The target was a DXP reductoisomerase C-terminal domain-containing protein from Alphaproteobacteria.

Target sequence: MKRLDLAQISRLDFEAPDDTQFPALRMAREALRQGGFAPTILNAANEIAVAAFLDRRIGFLDITSVVENCLAAFPHSEPDSLESIYDMDARVRAQADICIKALA

Starting nanobody (VHH) binder, numbered sequentially along the chain: QVKLEESGGGLVQAGRSLRLSCAASEHLFKRRFMGWFRQAPGKERESVAVIVSDKGKTSYADSVKGRFTISRDNAKKTLYLQMNSLKPEDTAVYYCAAFEGGFGGESSWGQGTQVTVSS

All structures and all gains or losses in binding were computational predictions, and none was checked by experiment.

The first mutant combined methionine 34 to leucine in CDR1 with glycine 102 to arginine and phenylalanine 103 to glycine in CDR3, and was predicted to bind far worse than the starting design. In the original binder, Met34 had no stable contact, Gly102 grazed the target near Glu68, and Phe103 lay against the target's Met27, Glu30, Ala31, Gln34, Leu71 and His76. The mutant could not be placed reliably on the target. Removing an aromatic ring while adding a long, charged side chain next door may have disrupted CDR3, but the effects of the mutations could not be separated. The starting design remained the template, the best design so far and the basis for the next mutant.

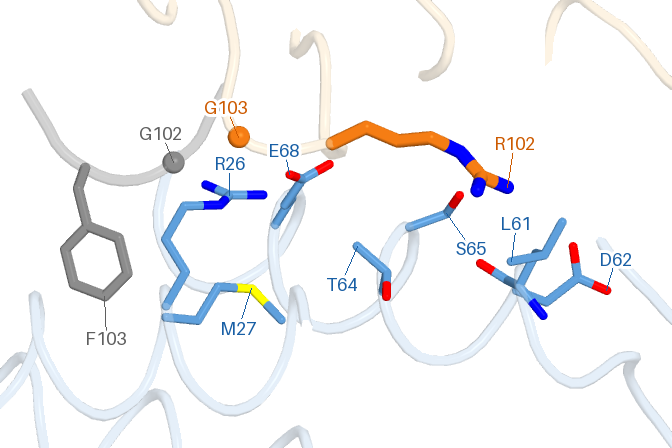
Binder glycine 102 to arginine and phenylalanine 103 to glycine, laid onto the earlier pose near target Arg26, Met27 and Glu68, with old side chains in gray, new ones in orange and target residues in blue. In every panel, a dashed line is a polar contact in that particular model; a bond that most other predictions lack is treated as absent in the text.

Mutating phenylalanine 103 to aspartate alone ranked worse. The broad packing of the ring gave way to glancing contacts with the target's Arg26 and Glu68. A short, charged side chain was probably a poor replacement on a partly nonpolar patch that also held acidic residues, and the template was kept.

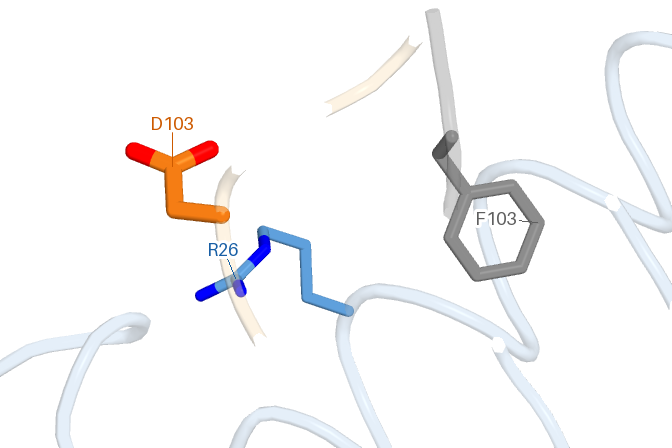
Binder phenylalanine 103 to aspartate beside target Arg26, with the old binder laid onto the new pose.

A mutant carrying phenylalanine 33 to tyrosine (CDR1), serine 59 to methionine (CDR2) and phenylalanine 99 to histidine (CDR3) was computed to be highly unfavorable. In the template, Phe33 packed against the target's Ser65, Asn69, Cys99 and Leu103, and the binder's Phe99 against Asn69, Ala72 and Ala73. Ser59 hydrogen-bonded to the backbone of the target's Ile98 and sat against that residue, Lys101 and Ala102. No dependable complex was obtained for the mutant. Both rings had become more polar and the serine hydroxyl was gone, and any of these changes could have been responsible.

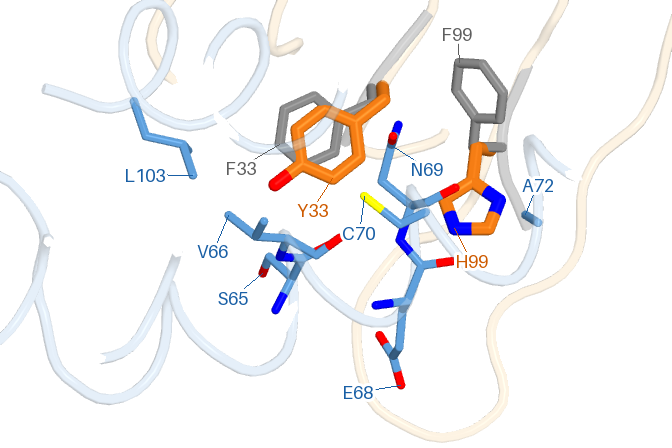
Binder phenylalanine 33 to tyrosine and phenylalanine 99 to histidine, laid onto the earlier pose near target Ser65, Asn69, Ala72 and Leu103.

Phenylalanine 33 to asparagine, made by itself, also ranked far worse, and the model left the binding mode unresolved. The ring had bridged the target's helical surface from Ser65 and Asn69 to Cys99 and Leu103. A small polar amide could presumably neither fill that space nor cover the nonpolar side chains, suggesting that Phe33 anchored the interface.

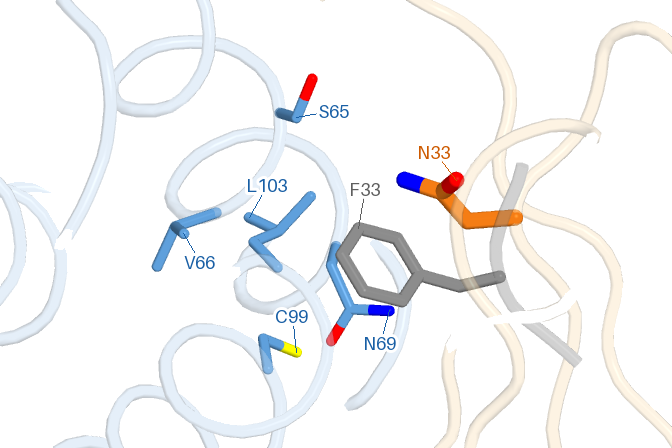
Binder phenylalanine 33 to asparagine with target Ser65, Val66, Asn69, Cys99 and Leu103.

With glycine 56 to aspartate in CDR2, the nanobody was predicted to bind better. Neither residue made a lasting contact with the target. Elsewhere, the backbone hydrogen bond from the binder's Arg45 to the target's Arg91 was lost, as was the packing of binder Val52 on target Leu103, so the contacts did not explain the gain. An effect on loop shape or charge was possible. This mutant became the template.

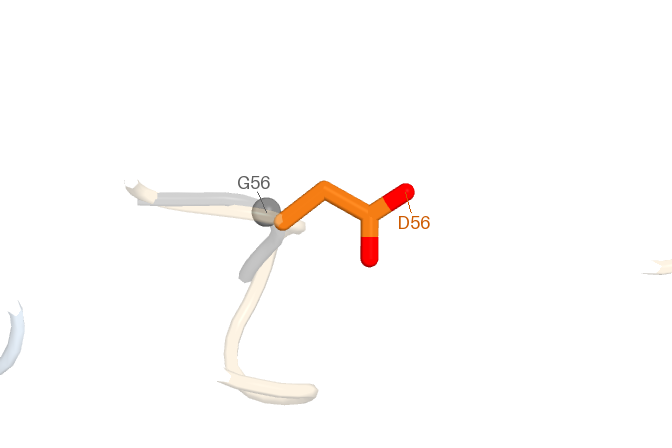
Binder glycine 56 to aspartate, with no target residue near enough to be drawn.

Phenylalanine 103 to glycine, glycine 105 to alanine and serine 107 to alanine, all in CDR3, together left the ranking essentially unchanged. The ring's packing on the target's Glu30, Ala31, Gln34, Leu71 and His76 disappeared, and the backbone of Gly103 instead hydrogen-bonded to Glu68. Ala105 only brushed the target's Ala72, as the glycine had, while Ala107 packed against it where Ser107 had held no regular contact in this template. The binder's Phe33 also lost its packing on Asn69. Gains and losses may have cancelled, and in this combination the ring at 103 was dispensable. The mutations were not carried forward.

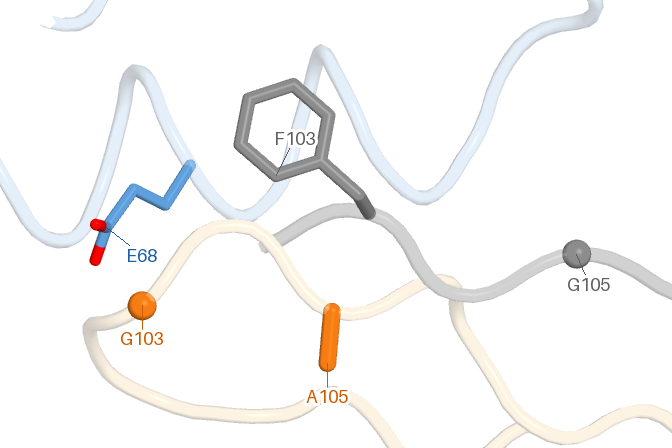
Binder phenylalanine 103 to glycine and glycine 105 to alanine near target Glu68, with the old binder laid onto the new pose.

Changing lysine 57 to aspartate in CDR2 was computed to be strongly unfavorable. The lysine had lain along the target's Ala102 and hydrogen-bonded to the backbone of Ala104, the last residue of the chain, whereas the aspartate scarcely reached Ala102. The binder regained the contacts of Arg45 with Arg91 and of Val52 with Leu103, but these did not compensate. The carbonyl-rich end of a helix generally suits a positive hydrogen-bond donor, which may explain why a short acidic residue fared so poorly.

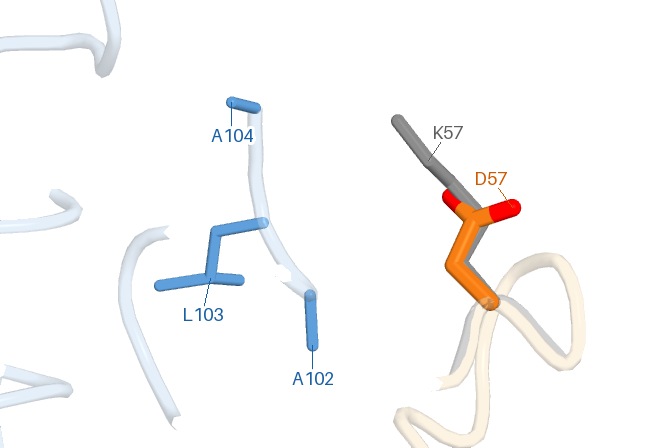
Binder lysine 57 to aspartate with target Ala102, Leu103 and Ala104.

The combination of arginine 32 to lysine (CDR1), valine 52 to alanine (CDR2) and serine 107 to alanine ranked worse than the template. Lys32 preserved the salt bridge to the target's Asp62 but merely packed on Ser65, to which the arginine had hydrogen-bonded. Ala52 still met the target's Ala102 with a smaller side chain, and Ala107 gained packing on Ala72. The binder also lost the salt bridge from Glu44 to Arg91 and the packing of Phe99 on Ala72 and of Trp109 on Ala73. The interface appeared to have loosened broadly, although no single mutation could be blamed.

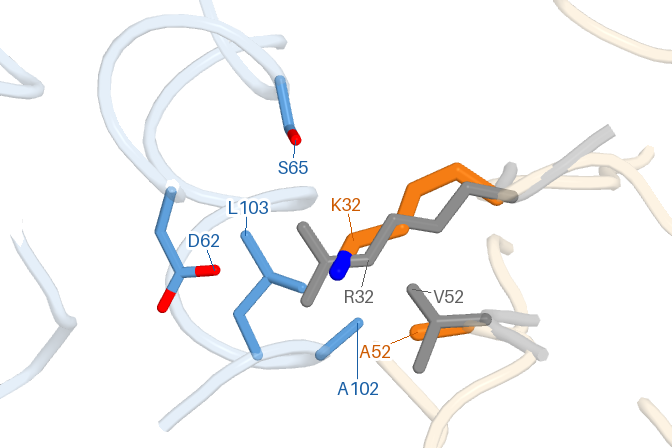
Binder arginine 32 to lysine and valine 52 to alanine with target Asp62, Ser65, Ala102 and Leu103.

Aspartate 54 to alanine in CDR2 was predicted to bind far worse. Asp54 had no persistent contact with the target, yet without it the position of the nanobody became uncertain. No lost contact accounted for this. Aspartates often stabilize turns by hydrogen bonding to nearby backbone, and Asp54 may have supported CDR2 in that way.

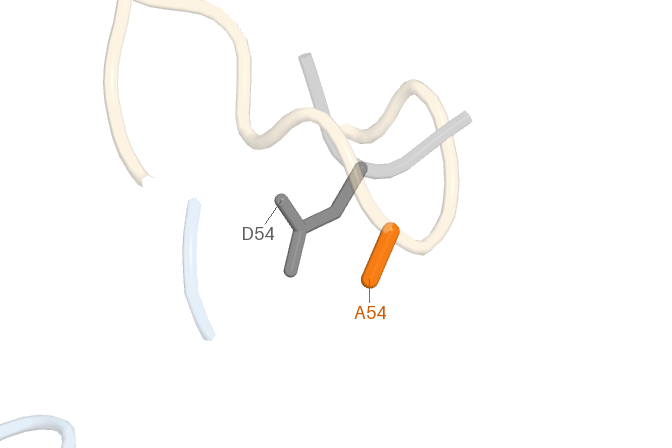
Binder aspartate 54 to alanine, with no target residue within the drawn range.

Arginine 31 to phenylalanine in CDR1 was computed to be unfavorable. Neither side chain engaged the target consistently, so the contacts offered no explanation. The template was retained.

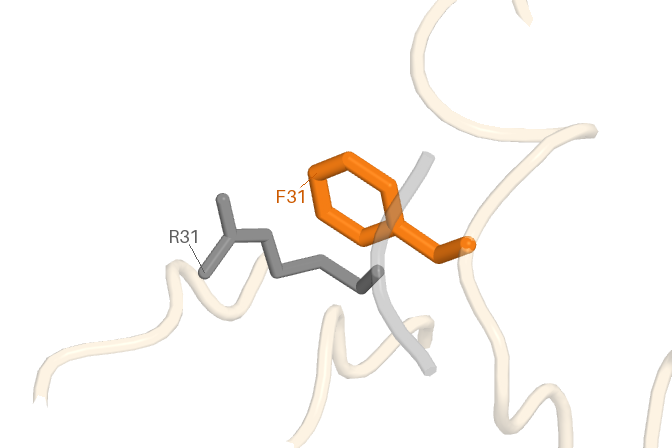
Binder arginine 31 to phenylalanine, with no target residue close enough to appear.

When arginine 32 to lysine and valine 52 to alanine were joined by glycine 105 to alanine, the mutant ranked far worse. Lys32 again kept the salt bridge to the target's Asp62 while trading the hydrogen bond to Ser65 for packing, and Ala52 stayed against Ala102. Ala105 lost the faint contact that glycine had made with the target's Ala72, and the binder's Lys57 gained packing on Ala104. These modest changes did not account for the size of the decline. Both mutants containing Lys32 and Ala52 had now ranked below the template, which cast suspicion on the pair without distinguishing between them.

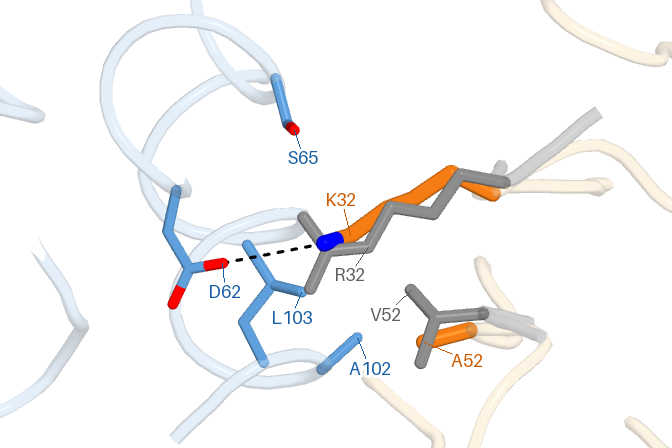
Binder arginine 32 to lysine and valine 52 to alanine, shown against target Asp62, Ser65, Ala102 and Leu103.

A mutant with valine 50 to proline (CDR2), phenylalanine 99 to leucine and glycine 105 to alanine was predicted to bind worse. Pro50 maintained the packing on the target's Ile98, but Leu99 only skimmed Asn69, Ala72 and Ala73, on which the ring had rested, and Ala105 had no stable contact. The binder's Val52 recovered its contact with Leu103, while framework residues Phe37 and Trp109 came away from the target's Gln95 and Ala73, respectively. Leucine may have been too small to cover this alanine-rich surface, though proline could also have distorted its strand.

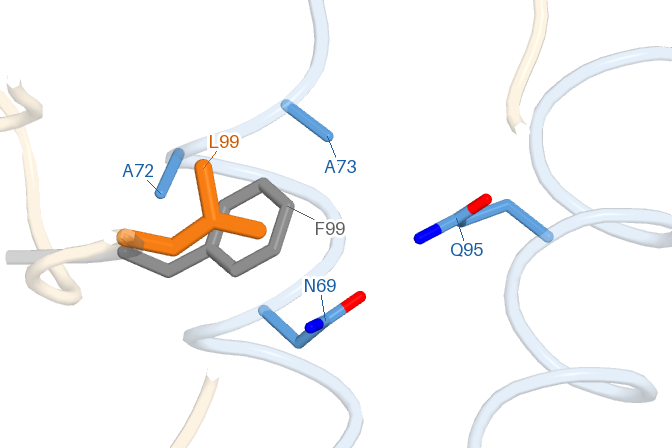
Binder phenylalanine 99 to leucine with target Asn69, Ala72, Ala73 and Gln95.

On its own, valine 52 to glycine ranked far worse. Packing on the target's Ala102 dwindled to a marginal contact, and the nanobody shifted. Its Arg32 lost the hydrogen bond to Ser65 and moved against Leu103, Phe37 left Gln95, and Glu44 exchanged packing on Arg91 for packing on Pro75. A new backbone hydrogen bond from the binder's Gly102 to the target's Thr64 did not make up the deficit. The branched, nonpolar valine probably helped to seat CDR2 on the end of the target helix.

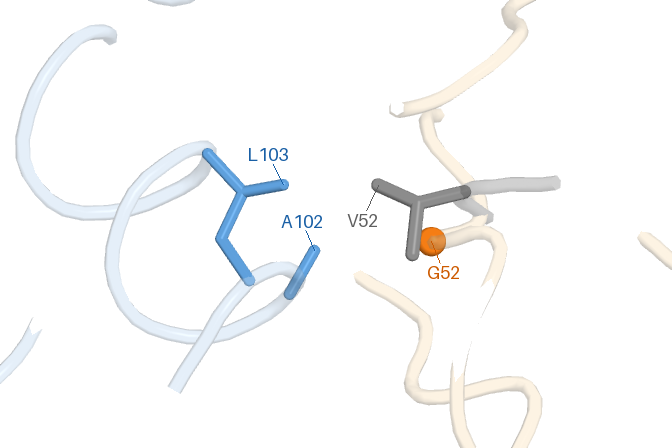
Binder valine 52 to glycine with target Ala102 and Leu103.

Phenylalanine 29 to aspartate (CDR1), together with glycine 105 to alanine and glutamate 106 to tyrosine (CDR3), was computed to be favorable. Position 29 stayed clear of the target. Ala105 now packed on the target's Glu68, and Tyr106 lightly touched Ala72, where the glutamate had made no regular contact. The binder's Gly102 gained a backbone hydrogen bond to Glu68, Ser107 settled on Ala72 and Arg45 recovered its backbone hydrogen bond to Arg91, while Phe103 withdrew from Glu30, Ala31 and Gln34. CDR3 seemed to have repacked along the Glu68 helix, perhaps helped by the removal of a negative charge. No mutation could be credited individually, and all three were carried into the new template.

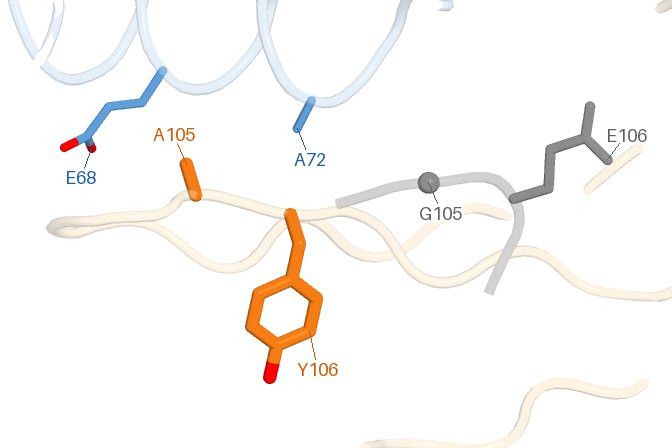
Binder glycine 105 to alanine and glutamate 106 to tyrosine near target Glu68 and Ala72, with the old binder laid onto the new pose.

Serine 107 to alanine, introduced alone into this template, ranked better. The serine had both packed on the target's Ala72 and hydrogen-bonded to its backbone. Alanine kept only the packing, and the binder's Phe37 gained contact with the target's Ala73. A methyl group may have suited this nonpolar spot better than a hydroxyl, even at the cost of a hydrogen bond. Earlier mutants had carried this mutation only alongside others, which could have masked its effect. It was added to the template.

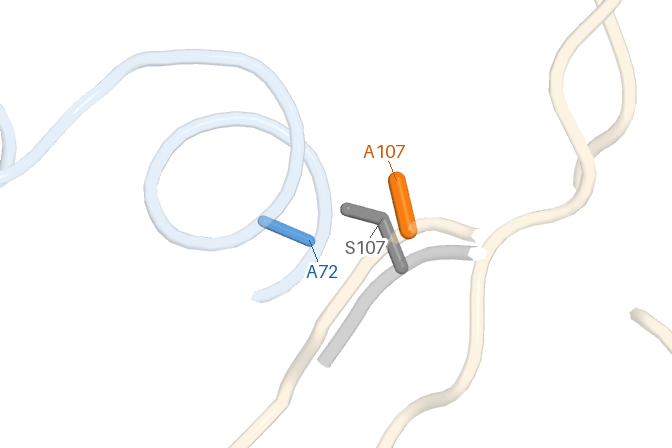
Binder serine 107 to alanine beside target Ala72.

Aspartate 54 to alanine, repeated on the updated template, was predicted to bind worse. A complex was modelled this time, and neither residue at 54 held a contact with the target. However, the binder's Lys57 lost its hydrogen bond to the backbone of the target's Leu103, consistent with an indirect role for Asp54 in positioning CDR2. The aspartate was kept.

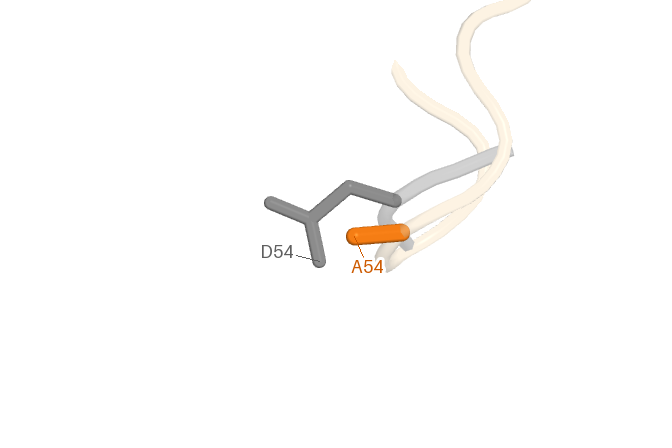
Binder aspartate 54 to alanine in the updated template, with no target residue near enough to be shown.

The best design overall therefore carried phenylalanine 29 to aspartate, glycine 56 to aspartate, glycine 105 to alanine, glutamate 106 to tyrosine and serine 107 to alanine. It was predicted to bind far better than the starting nanobody, and its interface was modelled with confidence.

Final sequence: QVKLEESGGGLVQAGRSLRLSCAASEHLDKRRFMGWFRQAPGKERESVAVIVSDKDKTSYADSVKGRFTISRDNAKKTLYLQMNSLKPEDTAVYYCAAFEGGFGAYASWGQGTQVTVSS

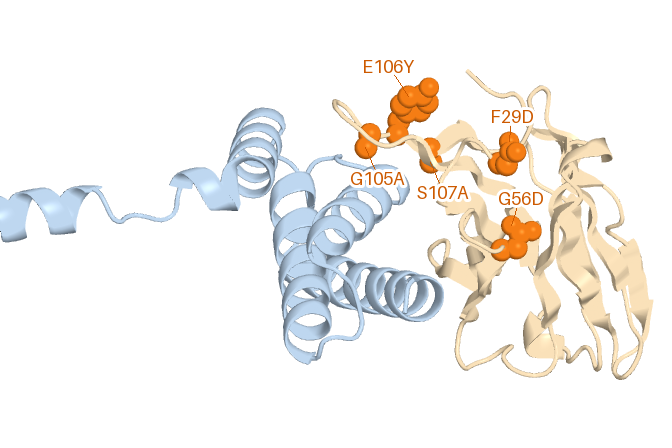
The whole final complex, with the target in pale blue, the binder in pale orange and side chains that differ from the start as orange spheres.

Taken together, the predictions favored a binder that covered the target's helices with aromatic rings: Phe33 on Ser65, Asn69, Cys99 and Leu103, and Phe99 on Asn69 and Ala73, supported by framework Phe37 and Trp109. At the end of the target chain, they favored nonpolar bulk from Val52 and a long, positive donor, Lys57, reaching the backbone of Leu103 and Ala104. The best model also retained Val50 and Ser59 against the target's Ile98, and polar links from binder Arg32 to Asp62 and Ser65, from Glu44 to Arg91 and from Ser47 to Gln95, although these were not tested individually.

CDR3 offered room for change, with alanine favored at 107 against the target's Ala72 and, as part of a combination, at 105 against Glu68. The binder's Phe103 ended up packing only on Arg26 and appeared less essential. Away from the contacts, the predictions favored aspartate at binder positions 54 and 56 and arginine over phenylalanine at 31. They argued against a small polar residue at 33, loss of the side chain at 52 and an acidic residue at 57 or 103, and, less conclusively, against replacing Arg32 or Phe99.